The starting design was a nanobody of 121 residues, set against a helix-turn-helix domain-containing protein. Every structure and binding change described here came from a computational model, and none was observed experimentally.

Target sequence: MSKEGAAGVSKTRTSFYRRLYLAHLIATGTDTVVAIMAATGMPRRTAQDTLSALAELDLLCEFEQTPGARHQQGHYRISDWGPINPAWVAAHIDQIRQTLGYP

Starting nanobody, numbered sequentially rather than by an antibody scheme: QVQLQESGGGLVQAGGSLRLSCAASGTSGIIPRMGWYRQAPGKEREFVAAIGYLGITSYADSVKGRFTISRDNAKNTVYLQMNSLKPEDTAVYYCAVRALDTVTYLTYDYWGQGTQVTVSS

Here is the predicted structure of the unmutated complex.
Amino acid sequence: MSKEGAAGVSKTRTSFYRRLYLAHLIATGTDTVVAIMAATGMPRRTAQDTLSALAELDLLCEFEQTPGARHQQGHYRISDWGPINPAWVAAHIDQIRQTLGYP
Amino acid sequence: QVQLQESGGGLVQAGGSLRLSCAASGTSGIIPRMGWYRQAPGKEREFVAAIGYLGITSYADSVKGRFTISRDNAKNTVYLQMNSLKPEDTAVYYCAVRALDTVTYLTYDYWGQGTQVTVSS
């Protein structure tokens, strides 16, 4: 039996909350993979997968490449929240963080 | 509408230092991202440095170790300390901010007028 996220929290809830949390972090200035890893402790692959998965919520998150950068320097930006209520996410961000076990 | 005021540019000899400042007004909300770009004559505007709301920084390779970006969130002001200046740092330096609309949680980009930095040999 694998350890399902935090004990007693479904994989569906954990996956959904992680996407909400990353969208909030991006909107409020934690907007690179490195910054997300530093703020949450999540592995790079998890951060990249979660960023890719935001589209499953009809949430539009775009990568903006730094002008003139040779390597892939850039940052992410939320350009459309779709059906997600960002004010609700912000009001409940501590609950979301605690459910995910992030610092 | 966010308004940006740059200051601190000027003429300096190679090896010298300058400190740029940019104050953002017209919003009391979070400014998630603040930064500096520069444009030399005949060249494309290029990224110099940026700092997020939580203080995480990024730098162009050409300025790492010489330039330090910082911000004062209480004053909505970003600073660029430029040390060990070289003639190739000569450019117009533009302040750029990404401000958050607290109703929509979408961001909008704003640019300053620019301040000239000239580094003589």

CDR3 lay along a target strand, where binder R98 formed a salt bridge with E64, T107 and D109 engaged R77, and L106 rested on S79 and W81. Beside them, binder Y105 reached the helical residues P86 and A90. In CDR1, P32 sat on target T28 and R33 paired with target D31. I56 of CDR2 met target A35, and framework F47 met target T66.

The first step was L106A in CDR3. Bearing this mutation, the binder was predicted to bind less strongly. Leucine had covered target S79 and W81, and with alanine the model could not place the binder reliably. A methyl group was probably too short to fill that space.

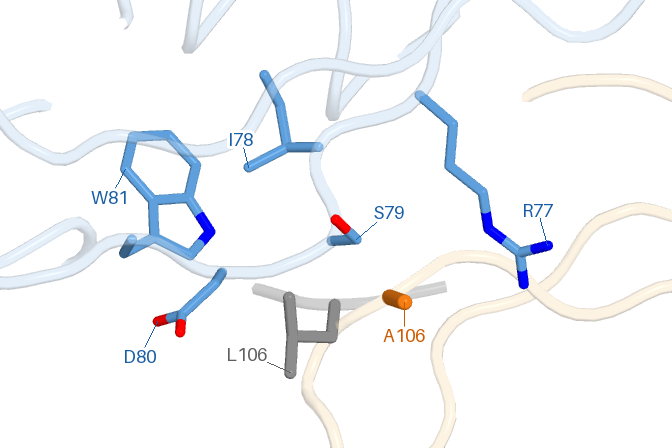
L106A overlaid on the earlier pose beside target S79 and W81, with the old side chain gray, the new one orange and target residues blue. In every panel, a dashed line is a polar contact in that particular model; a bond that most other predictions lack is treated as absent in the text.

The Y53Q/T104F variant's predicted grip was looser than before. Y53 in CDR2 had only grazed target T28 and G29, as T104 in CDR3 had grazed W81 and P86. The variant had no dependable pose, and such faint contacts did not explain the loss or assign it to either mutation.

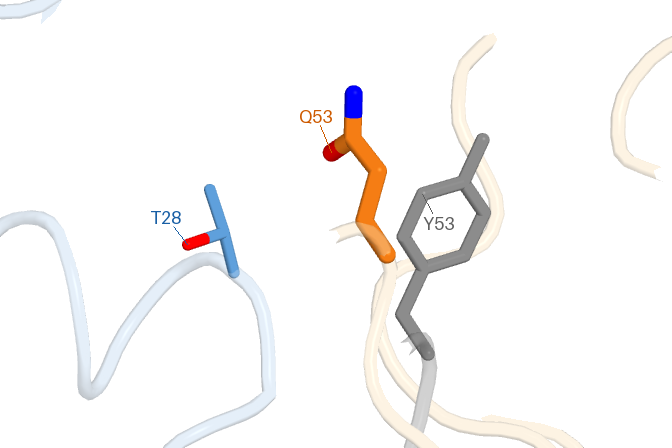
Y53Q near target T28.

L54W in CDR2 was worth a look, because it greatly improved predicted binding. Leucine had hardly reached target T30, whereas tryptophan lay against it and made a hydrogen bond. The indole offers both a broad face and an NH donor, which probably suited this partly polar spot. Binder P32, L100 and L106 also gained contacts with target G29, A27 and I78, respectively. This variant became the running best.

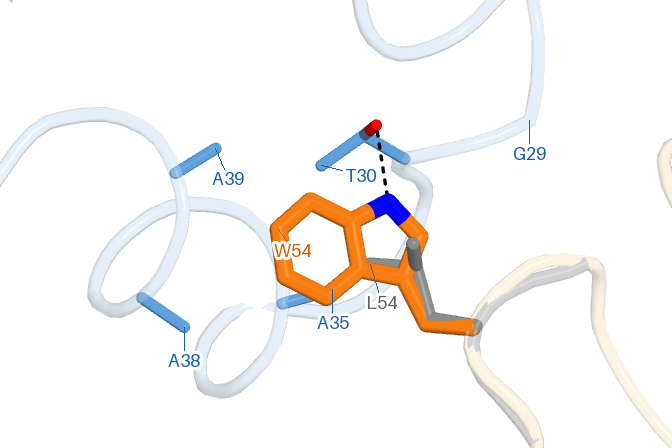
L54W among target T30, A35, A38 and A39, with the old binder overlaid on the new pose.

With L100Y in CDR3, the binder was expected to bind far less strongly. Leucine had rested on A27 in a target helix, and the tyrosine variant found no convincing position. A rigid, hydroxyl-tipped ring may have fitted poorly against that small nonpolar patch.

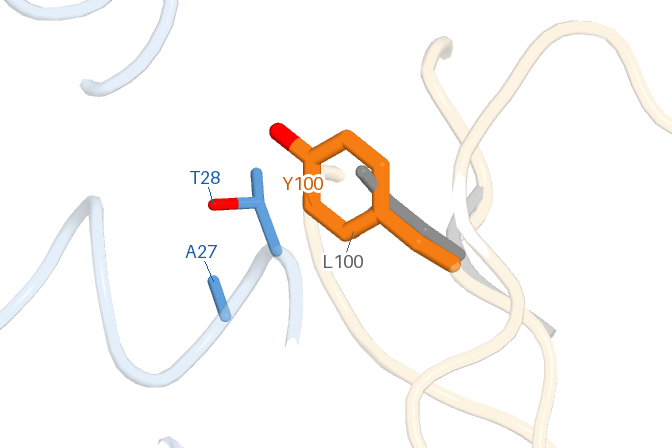
L100Y beside target A27 and T28.

The L106M variant's modelled grip was much looser than that of the running best. Binder L106 by then touched target I78, S79 and W81, but methionine left the pose uncertain. Taken with the alanine result, this suggested that the site needed leucine's branched bulk as well as its nonpolar character.

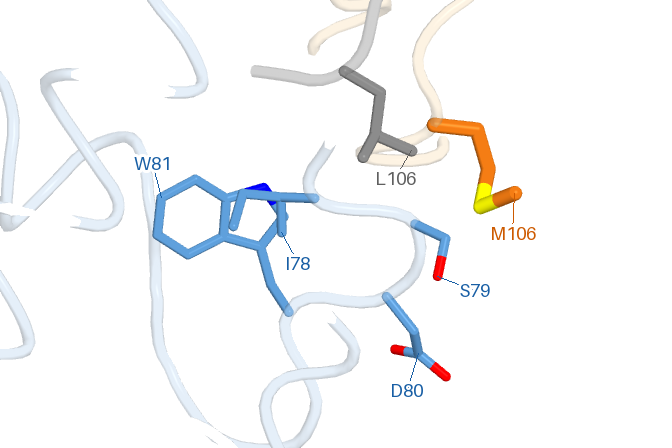
L106M next to target I78, S79 and W81.

The next step, Y53L/S58L in CDR2, severely impaired predicted binding. Binder Y53 had settled against target G29, while S58 scarcely met T66. No trustworthy pose emerged. Losing a flat ring over glycine could have mattered, as could placing leucine beside polar residues, but the two effects were not separated.

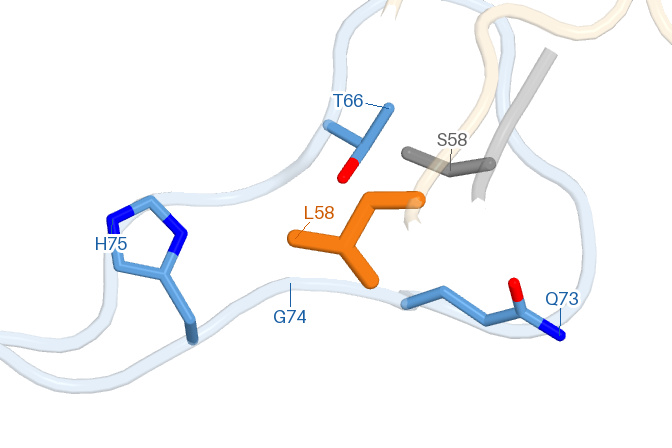
S58L near target T66, Q73 and H75.

Carrying P32T in CDR1, the binder was predicted to bind far more strongly. In the running best, proline touched target G29, whereas threonine touched both T28 and G29. That modest addition hardly accounted for so large a gain, although removing proline's backbone constraint may have let the loop settle better. P32T joined L54W in the running best.

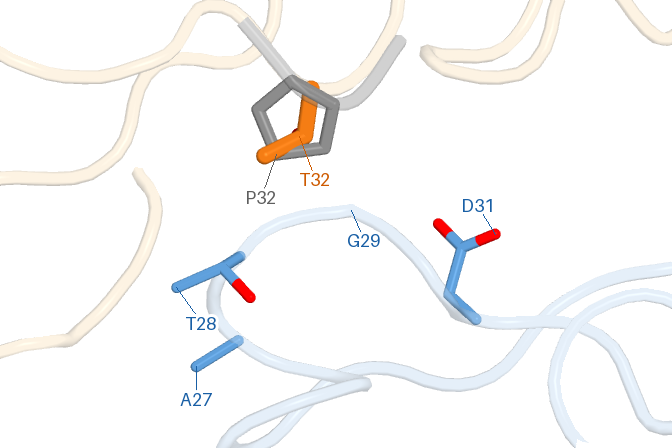
P32T against target T28 and G29.

The Y105T variant's computed hold on the target was far weaker. This CDR3 tyrosine had made a backbone hydrogen bond to target W81 and spread over W81, P86, A87 and A90. With threonine, the binder's placement became unreliable. The backbone could in principle still have formed its bond, so the missing aromatic surface was the likelier cause.

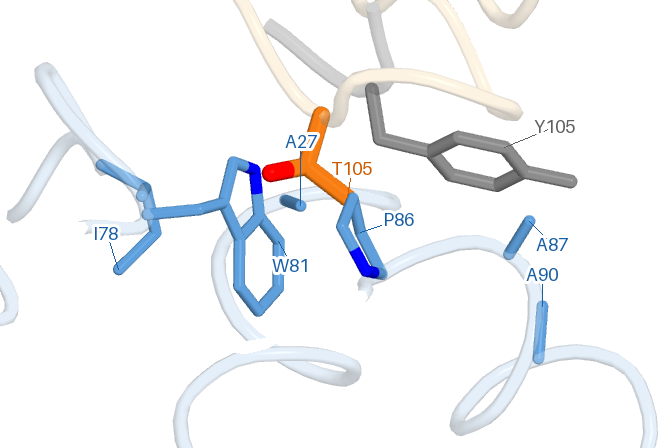
Y105T overlaid on the earlier pose, near target W81, P86, A87 and A90.

L100M left predicted binding essentially where it was. Methionine rested on target A27 just as leucine had, although binder W54 lost a contact with target A38. The position apparently accepted a flexible aliphatic chain more readily than tyrosine's ring. The running best kept leucine.

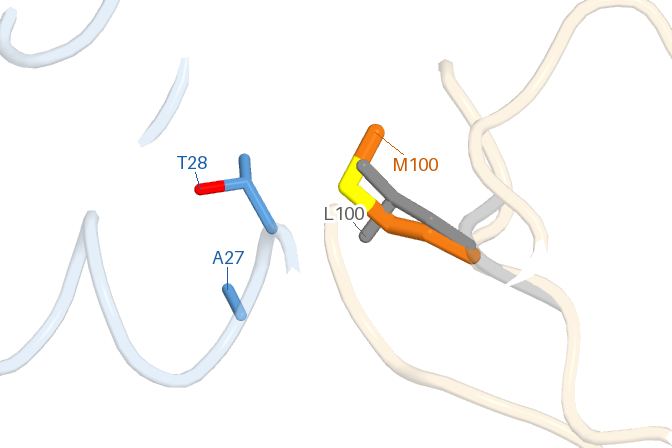
L100M beside target A27 and T28.

Bearing R33K/T57Q, the binder was expected to bind much less strongly, and its pose was unresolved. R33 in CDR1 had formed a salt bridge with target D31 while hydrogen bonding to and lying against H75. T57 in CDR2 had merely brushed target Q73. Lysine retains the charge but lacks arginine's flat, multi-donor tip, a plausible cause that could not be separated from T57Q.

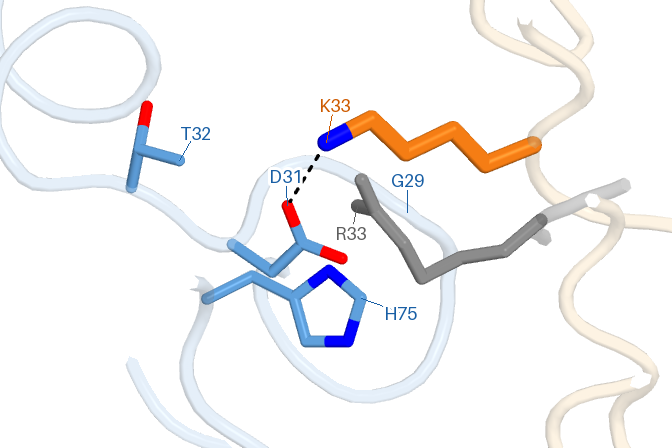
R33K near target D31 and H75.

The D109Y variant's predicted grip was also far looser. This CDR3 aspartate had paired with target R77, and the tyrosine variant could not be positioned with any certainty. Because binder R98 lay close to R77 as well, the acid may have both supplied a salt bridge and eased repulsion between the arginines.

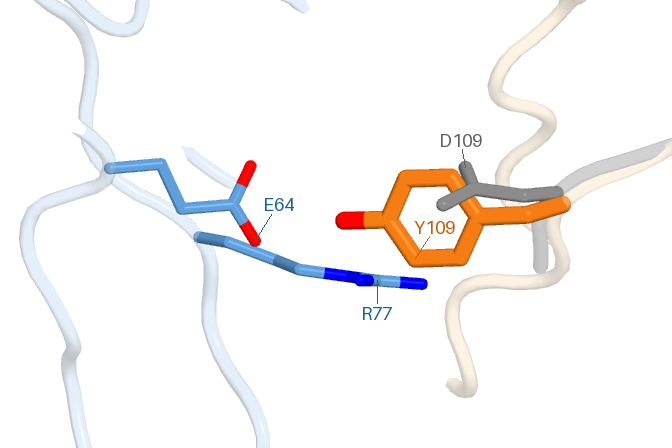
D109Y overlaid on the earlier pose, near target E64 and R77.

W54L/Y105G sharply reduced computed binding and left no credible pose. Binder W54 had hydrogen bonded to target T30 and covered T30, A38 and A39, while Y105 had covered the patch around W81 and P86. Removing both rings agreed with the earlier single mutations in suggesting a need for large side chains, though each one's share was unknown.

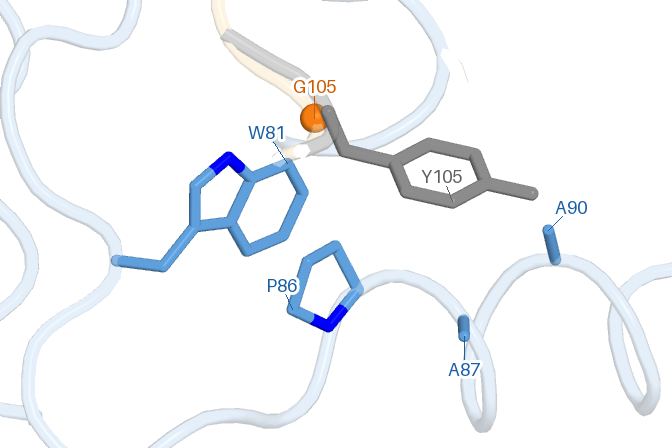
Y105G beside target W81, P86, A87 and A90.

With T107D in CDR3, the binder was predicted to bind far less strongly. Threonine had hydrogen bonded to target R77 through both backbone and side chain. Aspartate replaced those bonds with a salt bridge, but binder D109 lost its own bridge to R77. Binder R33 also lost its hydrogen bond to H75, and W54 its contact with A38. The new acid seemed to compete for an arginine that already had a partner.

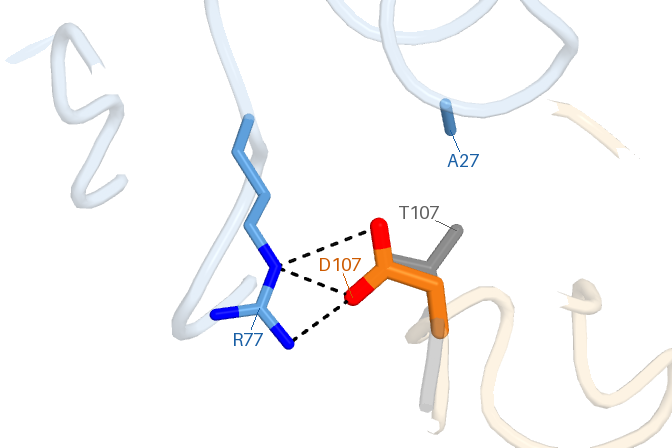
T107D with target R77 and A27.

The S58Y variant's modelled grip was looser than before. Serine had only skimmed target T66 and Q73. Tyrosine leaned on T66 but added no hydrogen bond, and binder W54 lost contact with target A38. The bulky ring may have nudged CDR2 from its preferred seat.

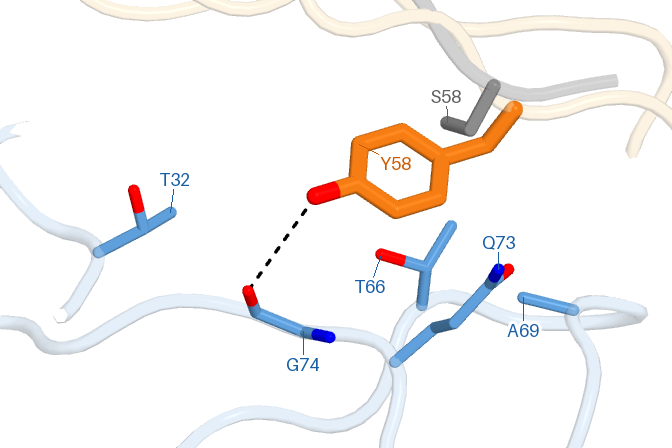
S58Y near target T66 and Q73.

S58E/Y105W merited attention, because it improved predicted binding. Where serine had made only glancing contact, E58 hydrogen bonded to target T66 and H75 and lay against T66 and Q73, consistent with a polar site that suited an acceptor with longer reach. W105 kept tyrosine's contacts, including the backbone bond to W81, and extended to target H24. Binder I56 also reached target V34, and L100 reached T28. Neither mutation was tested alone, so the gain belonged to the pair, and both entered the running best.

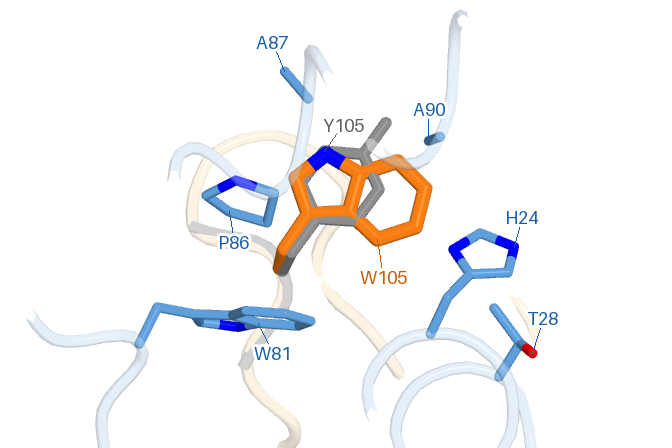
Y105W among target H24, W81, P86, A87 and A90.

Bearing Y59R in CDR2, the binder was predicted to bind with about the same strength. Tyrosine had barely approached target T66 and A69, and arginine made no lasting contact, so this position probably contributed little. The mutation was not kept.

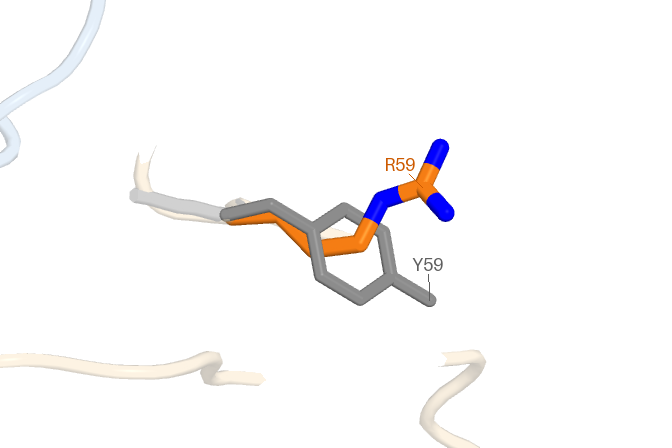
Y59R, with no target residue close enough to be drawn.

The best design overall carried P32T/L54W/S58E/Y105W. It had a confidently modelled interface and was predicted to bind far more strongly than the starting nanobody.

Final sequence: QVQLQESGGGLVQAGGSLRLSCAASGTSGIITRMGWYRQAPGKEREFVAAIGYWGITEYADSVKGRFTISRDNAKNTVYLQMNSLKPEDTAVYYCAVRALDTVTWLTYDYWGQGTQVTVSS

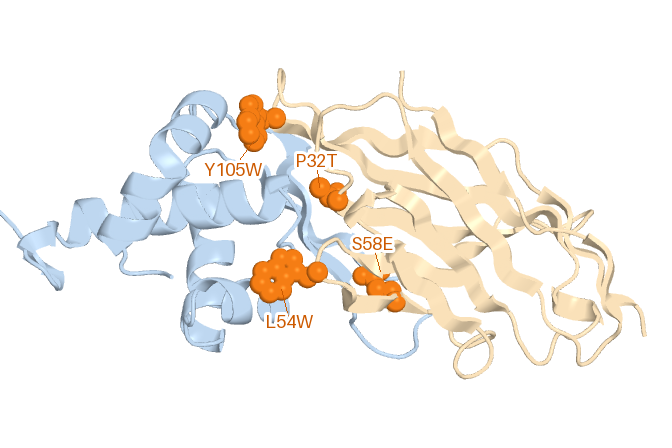
The final complex, with the target pale blue, the binder pale orange and the side chains that differ from the start as orange spheres.

Against this target, the predictions favored large aromatic side chains at two binder positions: tryptophan at 54, over target T30, A35, A38 and A39, and tyrosine or tryptophan at 105, over W81, P86, A87 and A90. They favored leucine at 106 against target I78, S79 and W81, leucine or methionine at 100 against A27, and threonine over proline at 32 beside T28 and G29.

The favored polar arrangement placed binder R33 against target D31 and H75, R98 against E64, and neutral T107 with acidic D109 against R77. Glutamate at 58 suited target T66 and H75, at least in combination with W105. The predictions argued against shrinking the side chains at 54, 105 or 106, putting methionine at 106 or tyrosine at 58, 100 or 109, and offering target R77 a competing acid from position 107.